# Antibody Fv designs against a Euzebya DUF222 domain-containing protein

The target is a DUF222 domain-containing protein from Euzebya, possibly a single domain of it.

Target sequence: MHDAKGNAVTIDLTEDTTHRRFGAATLPVGRRAQLIALQQQLEWCEQAVIRTQRDADRAMRNSDLPDAERWQAVQRLRALSWKVCREVLPLISRVPPGLRDHDAFRGVEEAGHSLRRRTEDAMRDNANYAVDLVNAANDRTPVRW

Starting Fv, with each chain numbered sequentially: VH: QVQLVQSGAEVKKPGSSVKVSCKASGGTFSNYAISWVRQAPGQGLEWMGWIDLLPDLTNYAQKFQGRVIITADESSNTAYMELNSLKSEDTAVYYCAKDSASNLRELARSFSIAMGIWGQGTMVTVSS VL: DIVLTQTPLSLPVSLGDQASISCRSSQSLLDFMGNTNLHWYLQKPGQSPKLLIYKVSKRYSGVPDRFSGSGSGTDFTLKISRVEAEDLGVYFCSQDHIYKPVTFGAGTKLELK

Folding the sequences together gives this model.
């Protein structure tokens, strides 16, 4: 989880978080502010997925790259996609029902749907890239499928 | 053949911590995803979390978030699960388990945790 | 969290019987890629669990063909065509549906009458 500048942040959506420590300072934090922070984290994650997906696509299109570098790009996309699906998106389901009527929750929902769609596209690309890399390796030493 | 061998049984007091080891032999350890699952006496199975060594990623069940730390040491082919602030209800057999994937293509295509190889289990007893 | 409900919780059998164990999930396990991550394990007394069936119907290595899995969506079934003494123990279904934490069913004890 990261703030708007990529720093890791722990988000607690329980009853009262009017103040939160960050470094040596106490920051005021309300329920609206927590929902906005969650929305921003989802949006930051989506930008990270977009960048990582673009990097993997670029690596796959570069005929001069060694296979090891292409695999590294594919594995980075897999790891990010997995983390989004298993750790980031589930944060939305942890929002208490009472906060889901809050007008700020709409922004969380919209960011969550956008991140989910992007991540699912990335996972489809990642699966196809992995198949392509295996097939390219097999062209030099064929292996039956 | 992949095998997982766990550390021996432990007796702990409430409030203390336990660290269970899981040593792997066979295969390429860096390709493993290792889950930790516990079973209280006479009860069912409860997933605690996992570590994926490639790309060095961890995930914990919400119930254990903040109390469990899952790590790995590639130089010794050993995964670890540390559970802090032990309570009597943490009395259980703790298992490590490897996912069923056998190669990079399955790992790259797979977003699944089917646990194909299991350690022998480690009994942890928490009592006063 | 996804709840897996197994029925029956206890299944008395005679050797040679056909056995059928149900697992019902609280939501569909079909994901956006067409995968269904529903698995079956057997735990014999005093032993670690072992994987029998993964992704609904795929037999894990070394598992006899008398074991078969089926189902879709929310309803899944493990069948044993002819129960042998080595099949006795507790059967668990498990799911690792994308976006959700891993969970297990409560178990079905397959035991002699």
């Amino acid at each position: 989880m990261h703030d708007a500048k990529g720093n890791a942040v722990t988000i607690d959506l329980t009853e009262d978080t009017t103040h939160r420590r960050f470094g040596a300072a106490t920051l005021p934090v309300g329920r609206r502010a927590q929902l906005i922070a969650l929305q921003q984290q989802l949006e930051w994650c989506e930008q990270a997925v977009i960048r990582t997906q673009r990097d993997a696509d670029r690596a796959m299109r570069n005929s001069d790259l060694p296979d090891a570098e292409r695999w590294q790009a594919v594995q980075r996309l897999r790891a990010l996609s997995w983390k989004v699906c298993r750790e980031v998106l589930p944060l939305i389901s942890r929002v208490p029902p009472g906060l889901r009527d809050h007008d700020a929750f709409r922004g969380v929902e919209e960011a969550g749907h956008s991140l989910r769609r992007r991540t699912e596209d990335a996972m489809r690309d990642n699966a196809n890239y992995a198949v392509d890399l295996v097939n390219a390796a097999n062209d030099r030493t064929p292996v039956r499928w | 053949q992949v095998q997982l061998v766990q550390s021996g049984a432990e007796v702990k007091k409430p409030g203390s911590s336990v660290k269970v080891s899981c040593k792997a032999s066979g295969g390429t350890f860096s390709n493993y995803a290792i889950s930790w699952v516990r079973q209280a006496p006479g009860q069912g199975l409860e997933w605690m979390g996992w570590i994926d060594l490639l790309p060095d990623l961890t995930n914990y069940a919400q119930k254990f978030q903040g109390r469990v730390i899952i790590t790995a040491d590639e130089s010794s082919n050993t995964a670890y699960m540390e559970l802090n602030s032990l309570k009597s209800e943490d009395t259980a057999v703790y298992y490590c388990a490897k996912d069923s994937a056998s190669n990079l293509r399955e790992l790259a295509r797979s977003f699944s945790i089917a646990m194909g190889i299991w350690g022998q289990g480690t009994m942890v007893t928490v009592s006063s | 969290d996804i709840v897996l409900t197994q029925t029956p919780l206890s299944l008395p059998v005679s050797l040679g019987d056909q056995a059928s164990i149900s697992c019902r999930s609280s939501q569909s396990l079909l994901d956006f890629m067409g995968n269904t991550n529903l698995h079956w394990y057997l735990q014999k007394p005093g032993q670690s669990p072992k994987l029998l069936i993964y992704k609904v119907s795929k037999r894990y290595s070394g598992v006899p063909d008398r074991f078969s899995g089926s189902g879709s969506g929310t309803d899944f079934t493990l069948k044993i065509s002819r129960v042998e003494a080595e099949d006795l123990g507790v059967y668990f279904c498990s799911q690792d549906h994308i976006y959700k934490p891993v969970t297990f069913g409560a178990g079905t004890k397959l035991e002699l009458k």

Binding was never measured; every structure and outcome here is a computed prediction.

## Light Tyr99→Leu

The light Tyr99→Leu variant, set against the starting design, is predicted to be a far weaker binder. In CDR-L3, the tyrosine lies against target Cys85, Leu89, Arg116 and Glu120, and hydrogen-bonds to that glutamate. With leucine, the Fv cannot be placed reliably. Leucine lacks both the ring and the hydroxyl, and either loss could matter.

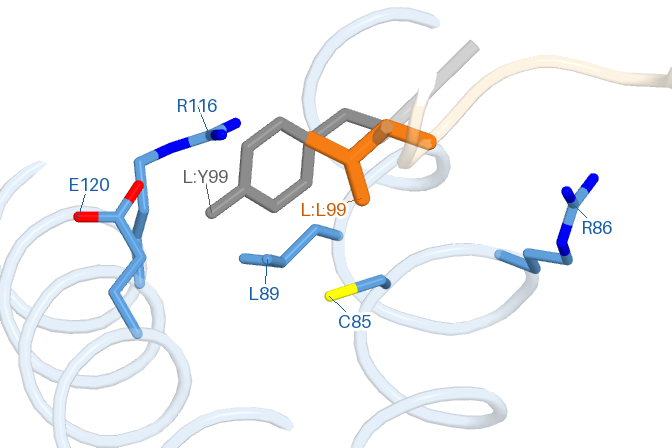
Light Tyr99→Leu, with the old side chain gray, the new one orange, and target Cys85, Arg86, Leu89, Arg116 and Glu120 blue. These views use one predicted model apiece and draw its polar contacts as dashes; the text follows the consensus of the predictions, so the two can differ.

## Heavy Leu57→Phe

For heavy Leu57→Phe, the predicted call is no real difference. This CDR-H2 leucine rests on target Trp82, whereas the phenylalanine meets Ala79 and Lys83. Heavy Asn59 also picks up target Arg86, including a hydrogen bond to its backbone. The exchange appears to be roughly even, and leucine stays.

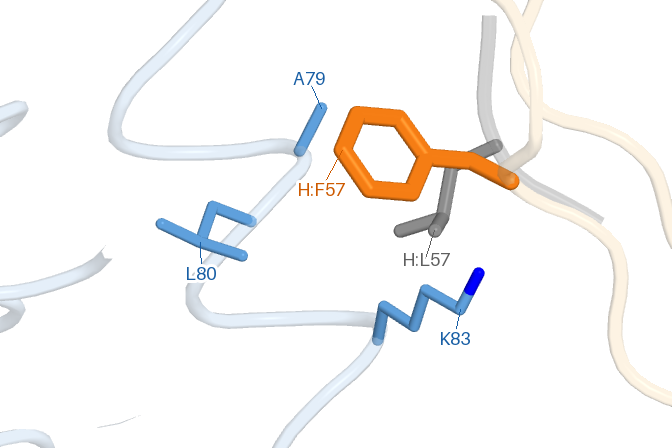
Heavy Leu57→Phe near target Ala79, Leu80 and Lys83, with the old binder superposed on the new pose.

## Light Asp96→Asn

When light Asp96→Asn is introduced, the modelled complex is about as tight as before. The CDR-L3 aspartate only grazes target Arg86, and the asparagine has no consistent partner. Arg86 loses a backbone hydrogen bond from light Lys100 but gains contact with heavy Asn59. The charge seems to contribute little, and the mutation is not kept.

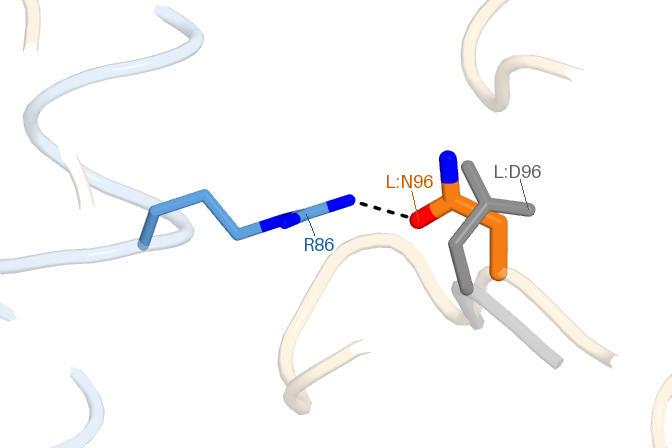
Light Asp96→Asn beside target Arg86.

## Heavy Ala108→Gly and light His97→Tyr

The variant with heavy Ala108→Gly and light His97→Tyr is predicted to bind about as well as the running best. In CDR-H3, the alanine skims target Trp71, Arg78, Asn126 and Ala130, and glycine is similarly peripheral. Light residue 97 keeps its backbone hydrogen bond to target Arg86, which may explain why its side chain can change. Neither mutation is retained.

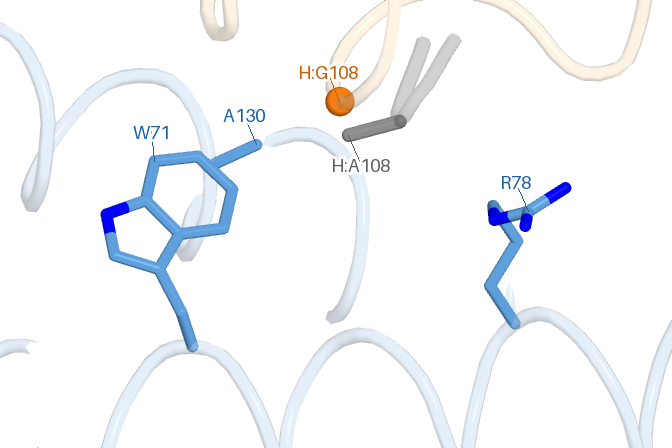
Heavy Ala108→Gly with target Trp71, Arg78 and Ala130.

## Heavy Arg109→Lys

Heavy Arg109→Lys comes out essentially unchanged in predicted binding. Both long, basic side chains lean on target Val131 from CDR-H3, presumably through their aliphatic portions. Heavy Ala108 settles against target Ala130 to no evident benefit, and arginine remains.

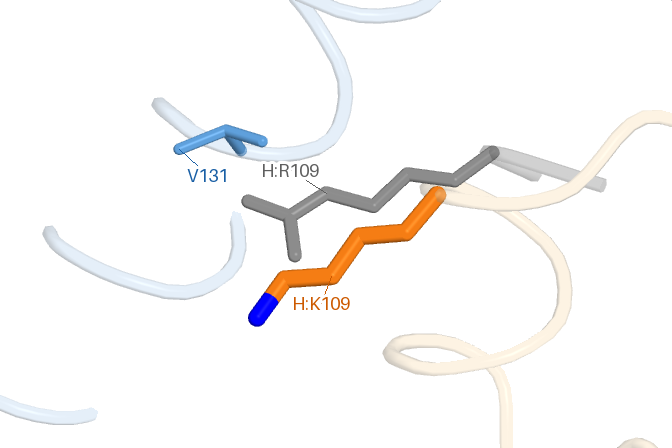
Heavy Arg109→Lys next to target Val131.

## Light Tyr99→Arg

With light Tyr99→Arg, the predicted complex is far weaker. The tyrosine's contacts with target Cys85, Leu89, Arg116 and Glu120 give way to an uncertain pose. Arginine could in principle pair with Glu120, but it would also bring positive charge near Arg116. Taken with the leucine result, this suggests the site needs the aromatic ring, perhaps with its hydroxyl. Tyrosine stays.

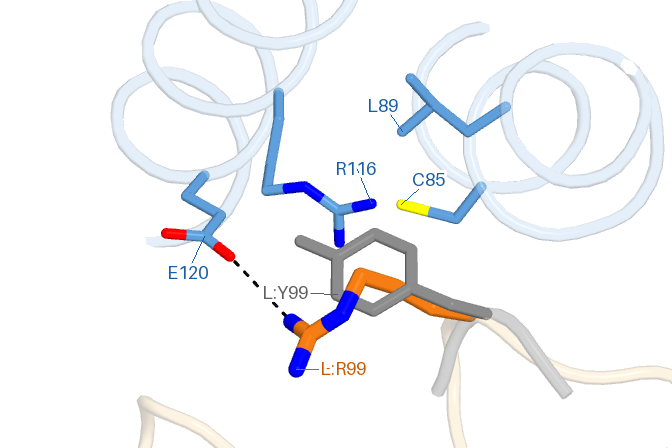
Light Tyr99→Arg among target Cys85, Leu89, Arg116 and Glu120.

## Heavy Thr58→Asn and light Phe32→Met

The variant carrying heavy Thr58→Asn and light Phe32→Met is expected to bind far more weakly than the running best. The CDR-H2 threonine merely brushes target Glu87, while the CDR-L1 phenylalanine covers Glu120, Met123 and Arg124. The double mutant has no dependable binding mode and is dropped. Losing the flat ring is the likelier cause, though the two mutations are not separated.

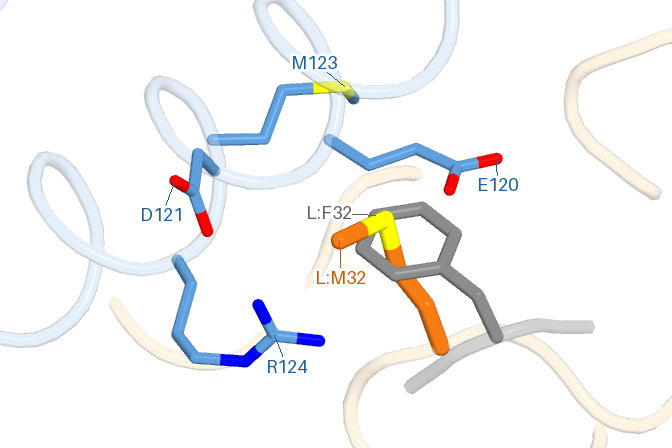
Light Phe32→Met with target Glu120, Asp121, Met123 and Arg124.

## Heavy Arg105→Lys and heavy Ala108→Phe

For heavy Arg105→Lys with heavy Ala108→Phe, the predicted call is better. Lysine keeps the arginine's contact with target Val134, adds Val131 and hydrogen-bonds to Asn135. Phenylalanine sits against target Trp71, Val74, Arg78 and Ala130, apparently filling a largely hydrophobic space that alanine left open. Meanwhile heavy Arg109 leaves target Val131, and heavy Phe111 leaves target Arg78. Neither CDR-H3 mutation can be credited alone, and both enter the running best.

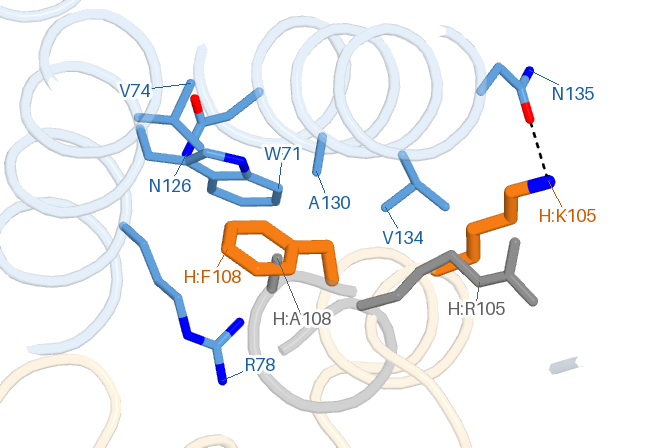
Heavy Ala108→Phe and Arg105→Lys with target Trp71, Val74, Arg78, Ala130, Val134 and Asn135.

## Light Tyr99→Arg on the new background

When light Tyr99→Arg is introduced into this design, the modelled complex is again far weaker. Tyrosine still nestles among target Cys85, Leu89 and Arg116 and bonds to Glu120, while arginine yields no trustworthy pose. The altered CDR-H3 evidently cannot compensate, so tyrosine is retained.

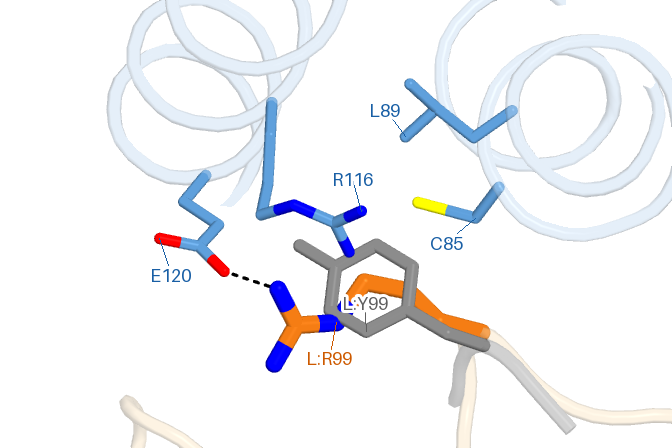
Light Tyr99→Arg with target Cys85, Leu89, Arg116 and Glu120.

## Light Ile98→Gly

The light Ile98→Gly variant is a far weaker predicted binder than the running best. The CDR-L3 isoleucine makes hydrophobic contact with target Cys85 and Met123; glycine only just reaches Arg86. The Fv shifts, and despite new contacts elsewhere, heavy Leu104 loses target Trp71 and heavy Lys105 loses target Val134 and Asn135. Isoleucine probably helps seat the whole Fv, and it stays.

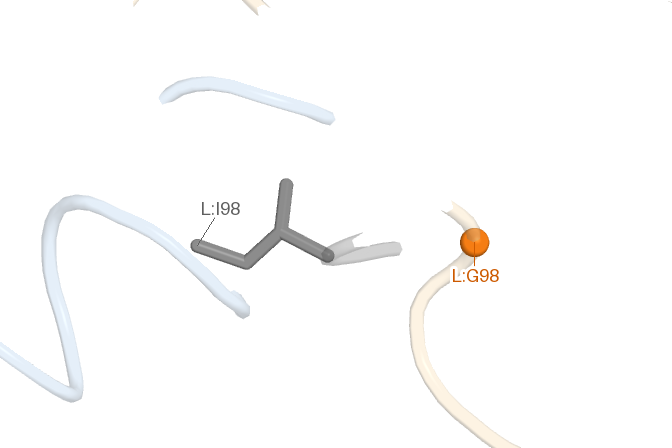
Light Ile98→Gly, with the old binder superposed on the new pose and no target residue near enough to draw.

## Heavy Pro55→Val

Heavy Pro55→Val comes out better in predicted binding. In CDR-H2, proline contacts target Ala79, while valine extends along the helix to Gln75 and Arg78 too. New backbone hydrogen bonds link heavy Leu54 to target Gln75 and light Phe32 to target Arg124. The branched side chain, and perhaps a less constrained backbone, may let the loop fit more closely. Valine joins the running best.

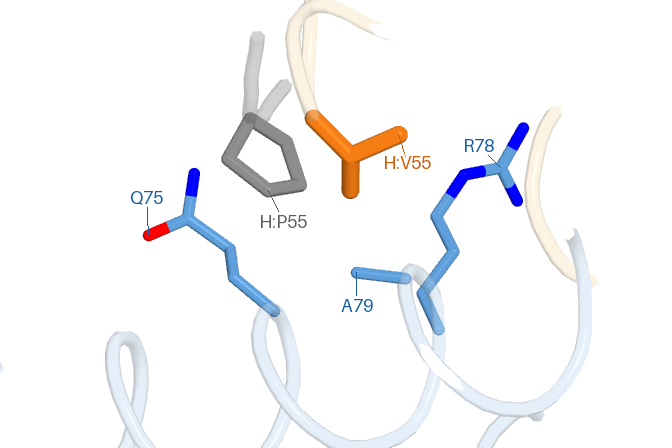
Heavy Pro55→Val against target Gln75, Arg78 and Ala79.

## Heavy Leu57→Phe alongside heavy Val55

When heavy Leu57→Phe is introduced now, the predicted complex is far tighter. Leucine here touches target Ala79 and Trp82, whereas the ring spans Trp82, Lys83, Arg86 and Glu87. Heavy Asp52 gains a hydrogen bond to target Trp82, although heavy Leu54 loses its packing against target Gln75.

On the starting design, this mutation was neutral and the ring missed Trp82. The intervening mutations, plausibly nearby heavy Val55, seem to position it differently. Phenylalanine is carried forward.

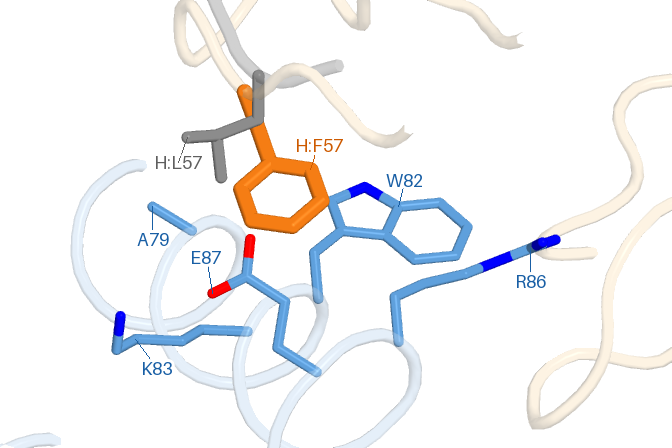
Heavy Leu57→Phe with target Ala79, Trp82, Lys83, Arg86 and Glu87.

## Heavy Ile113→Leu

The heavy Ile113→Leu variant is predicted to be roughly equivalent to the running best. This CDR-H3 isoleucine, originally against target Trp82, now only grazes Arg86, and leucine makes no lasting contact. There is probably little to gain or lose, and isoleucine is kept.

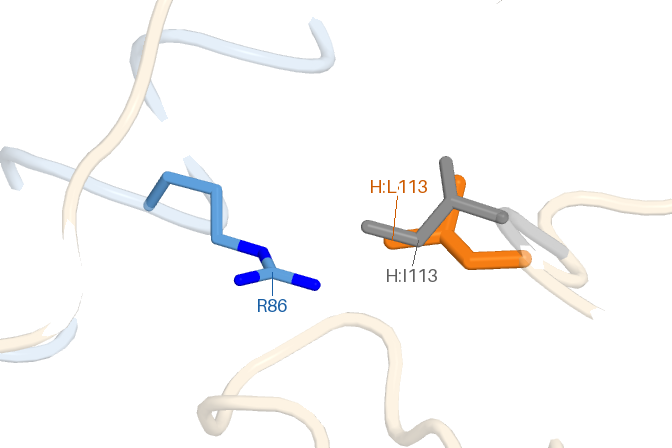
Heavy Ile113→Leu near target Arg86.

## Heavy Phe57→Tyr and heavy Leu104→Arg

For heavy Phe57→Tyr with heavy Leu104→Arg, the predicted call is worse. Tyrosine preserves the ring's contacts and adds a hydrogen bond to target Glu87. In CDR-H3, arginine keeps leucine's contact with target Val134 but loses Trp71, and heavy Phe108 parts from target Ala127. Charge on this hydrophobic patch may be the cost, but neither mutation is tested alone. Both are discarded.

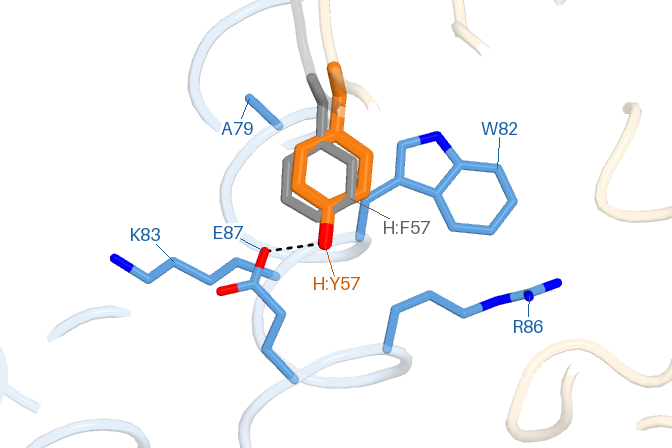
Heavy Phe57→Tyr with target Ala79, Trp82, Lys83, Arg86 and Glu87.

## What this target wants from a binder

The best design combines heavy Pro55→Val, Leu57→Phe, Arg105→Lys and Ala108→Phe with the original light chain. It is predicted to bind far better than the start, through a confidently modelled interface.

Final sequence: VH: QVQLVQSGAEVKKPGSSVKVSCKASGGTFSNYAISWVRQAPGQGLEWMGWIDLLVDFTNYAQKFQGRVIITADESSNTAYMELNSLKSEDTAVYYCAKDSASNLKELFRSFSIAMGIWGQGTMVTVSS VL: DIVLTQTPLSLPVSLGDQASISCRSSQSLLDFMGNTNLHWYLQKPGQSPKLLIYKVSKRYSGVPDRFSGSGSGTDFTLKISRVEAEDLGVYFCSQDHIYKPVTFGAGTKLELK

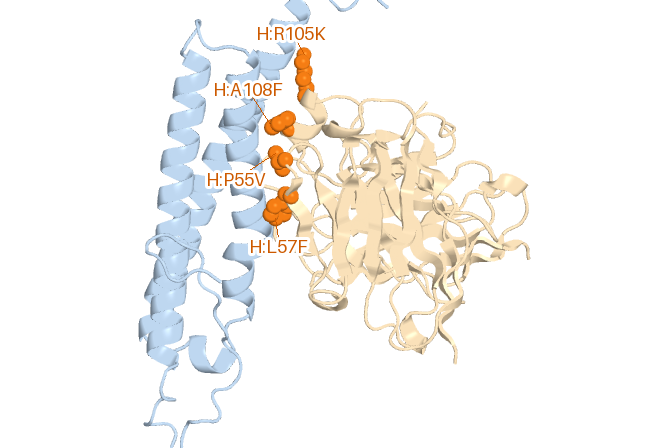
The whole final complex, with the target pale blue, the binder pale orange and the mutated side chains as orange spheres.

The predictions favor large nonpolar side chains laid against the target's helices. In the light chain, they favor Tyr99 reaching target Glu120, hydrophobic Ile98 against target Cys85 and Met123, and probably aromatic Phe32 over target Met123 and Arg124.

In CDR-H2, they favor branched heavy Val55 beside target Ala79 and, on that background, aromatic heavy Phe57 on target Trp82. Heavy Trp50 and Phe111 also contact that tryptophan, and heavy Asp52 forms a salt bridge with target Arg78, though these three were never varied. In CDR-H3, the favored pairing is heavy Phe108 by target Trp71 and Val74 with heavy Lys105 reaching target Asn135.

The predictions argue against leucine or arginine at light 99, glycine at light 98 and, less certainly, methionine at light 32 or arginine at heavy 104. Conservative swaps at light 96, heavy 109 and heavy 113 offer no predicted gain.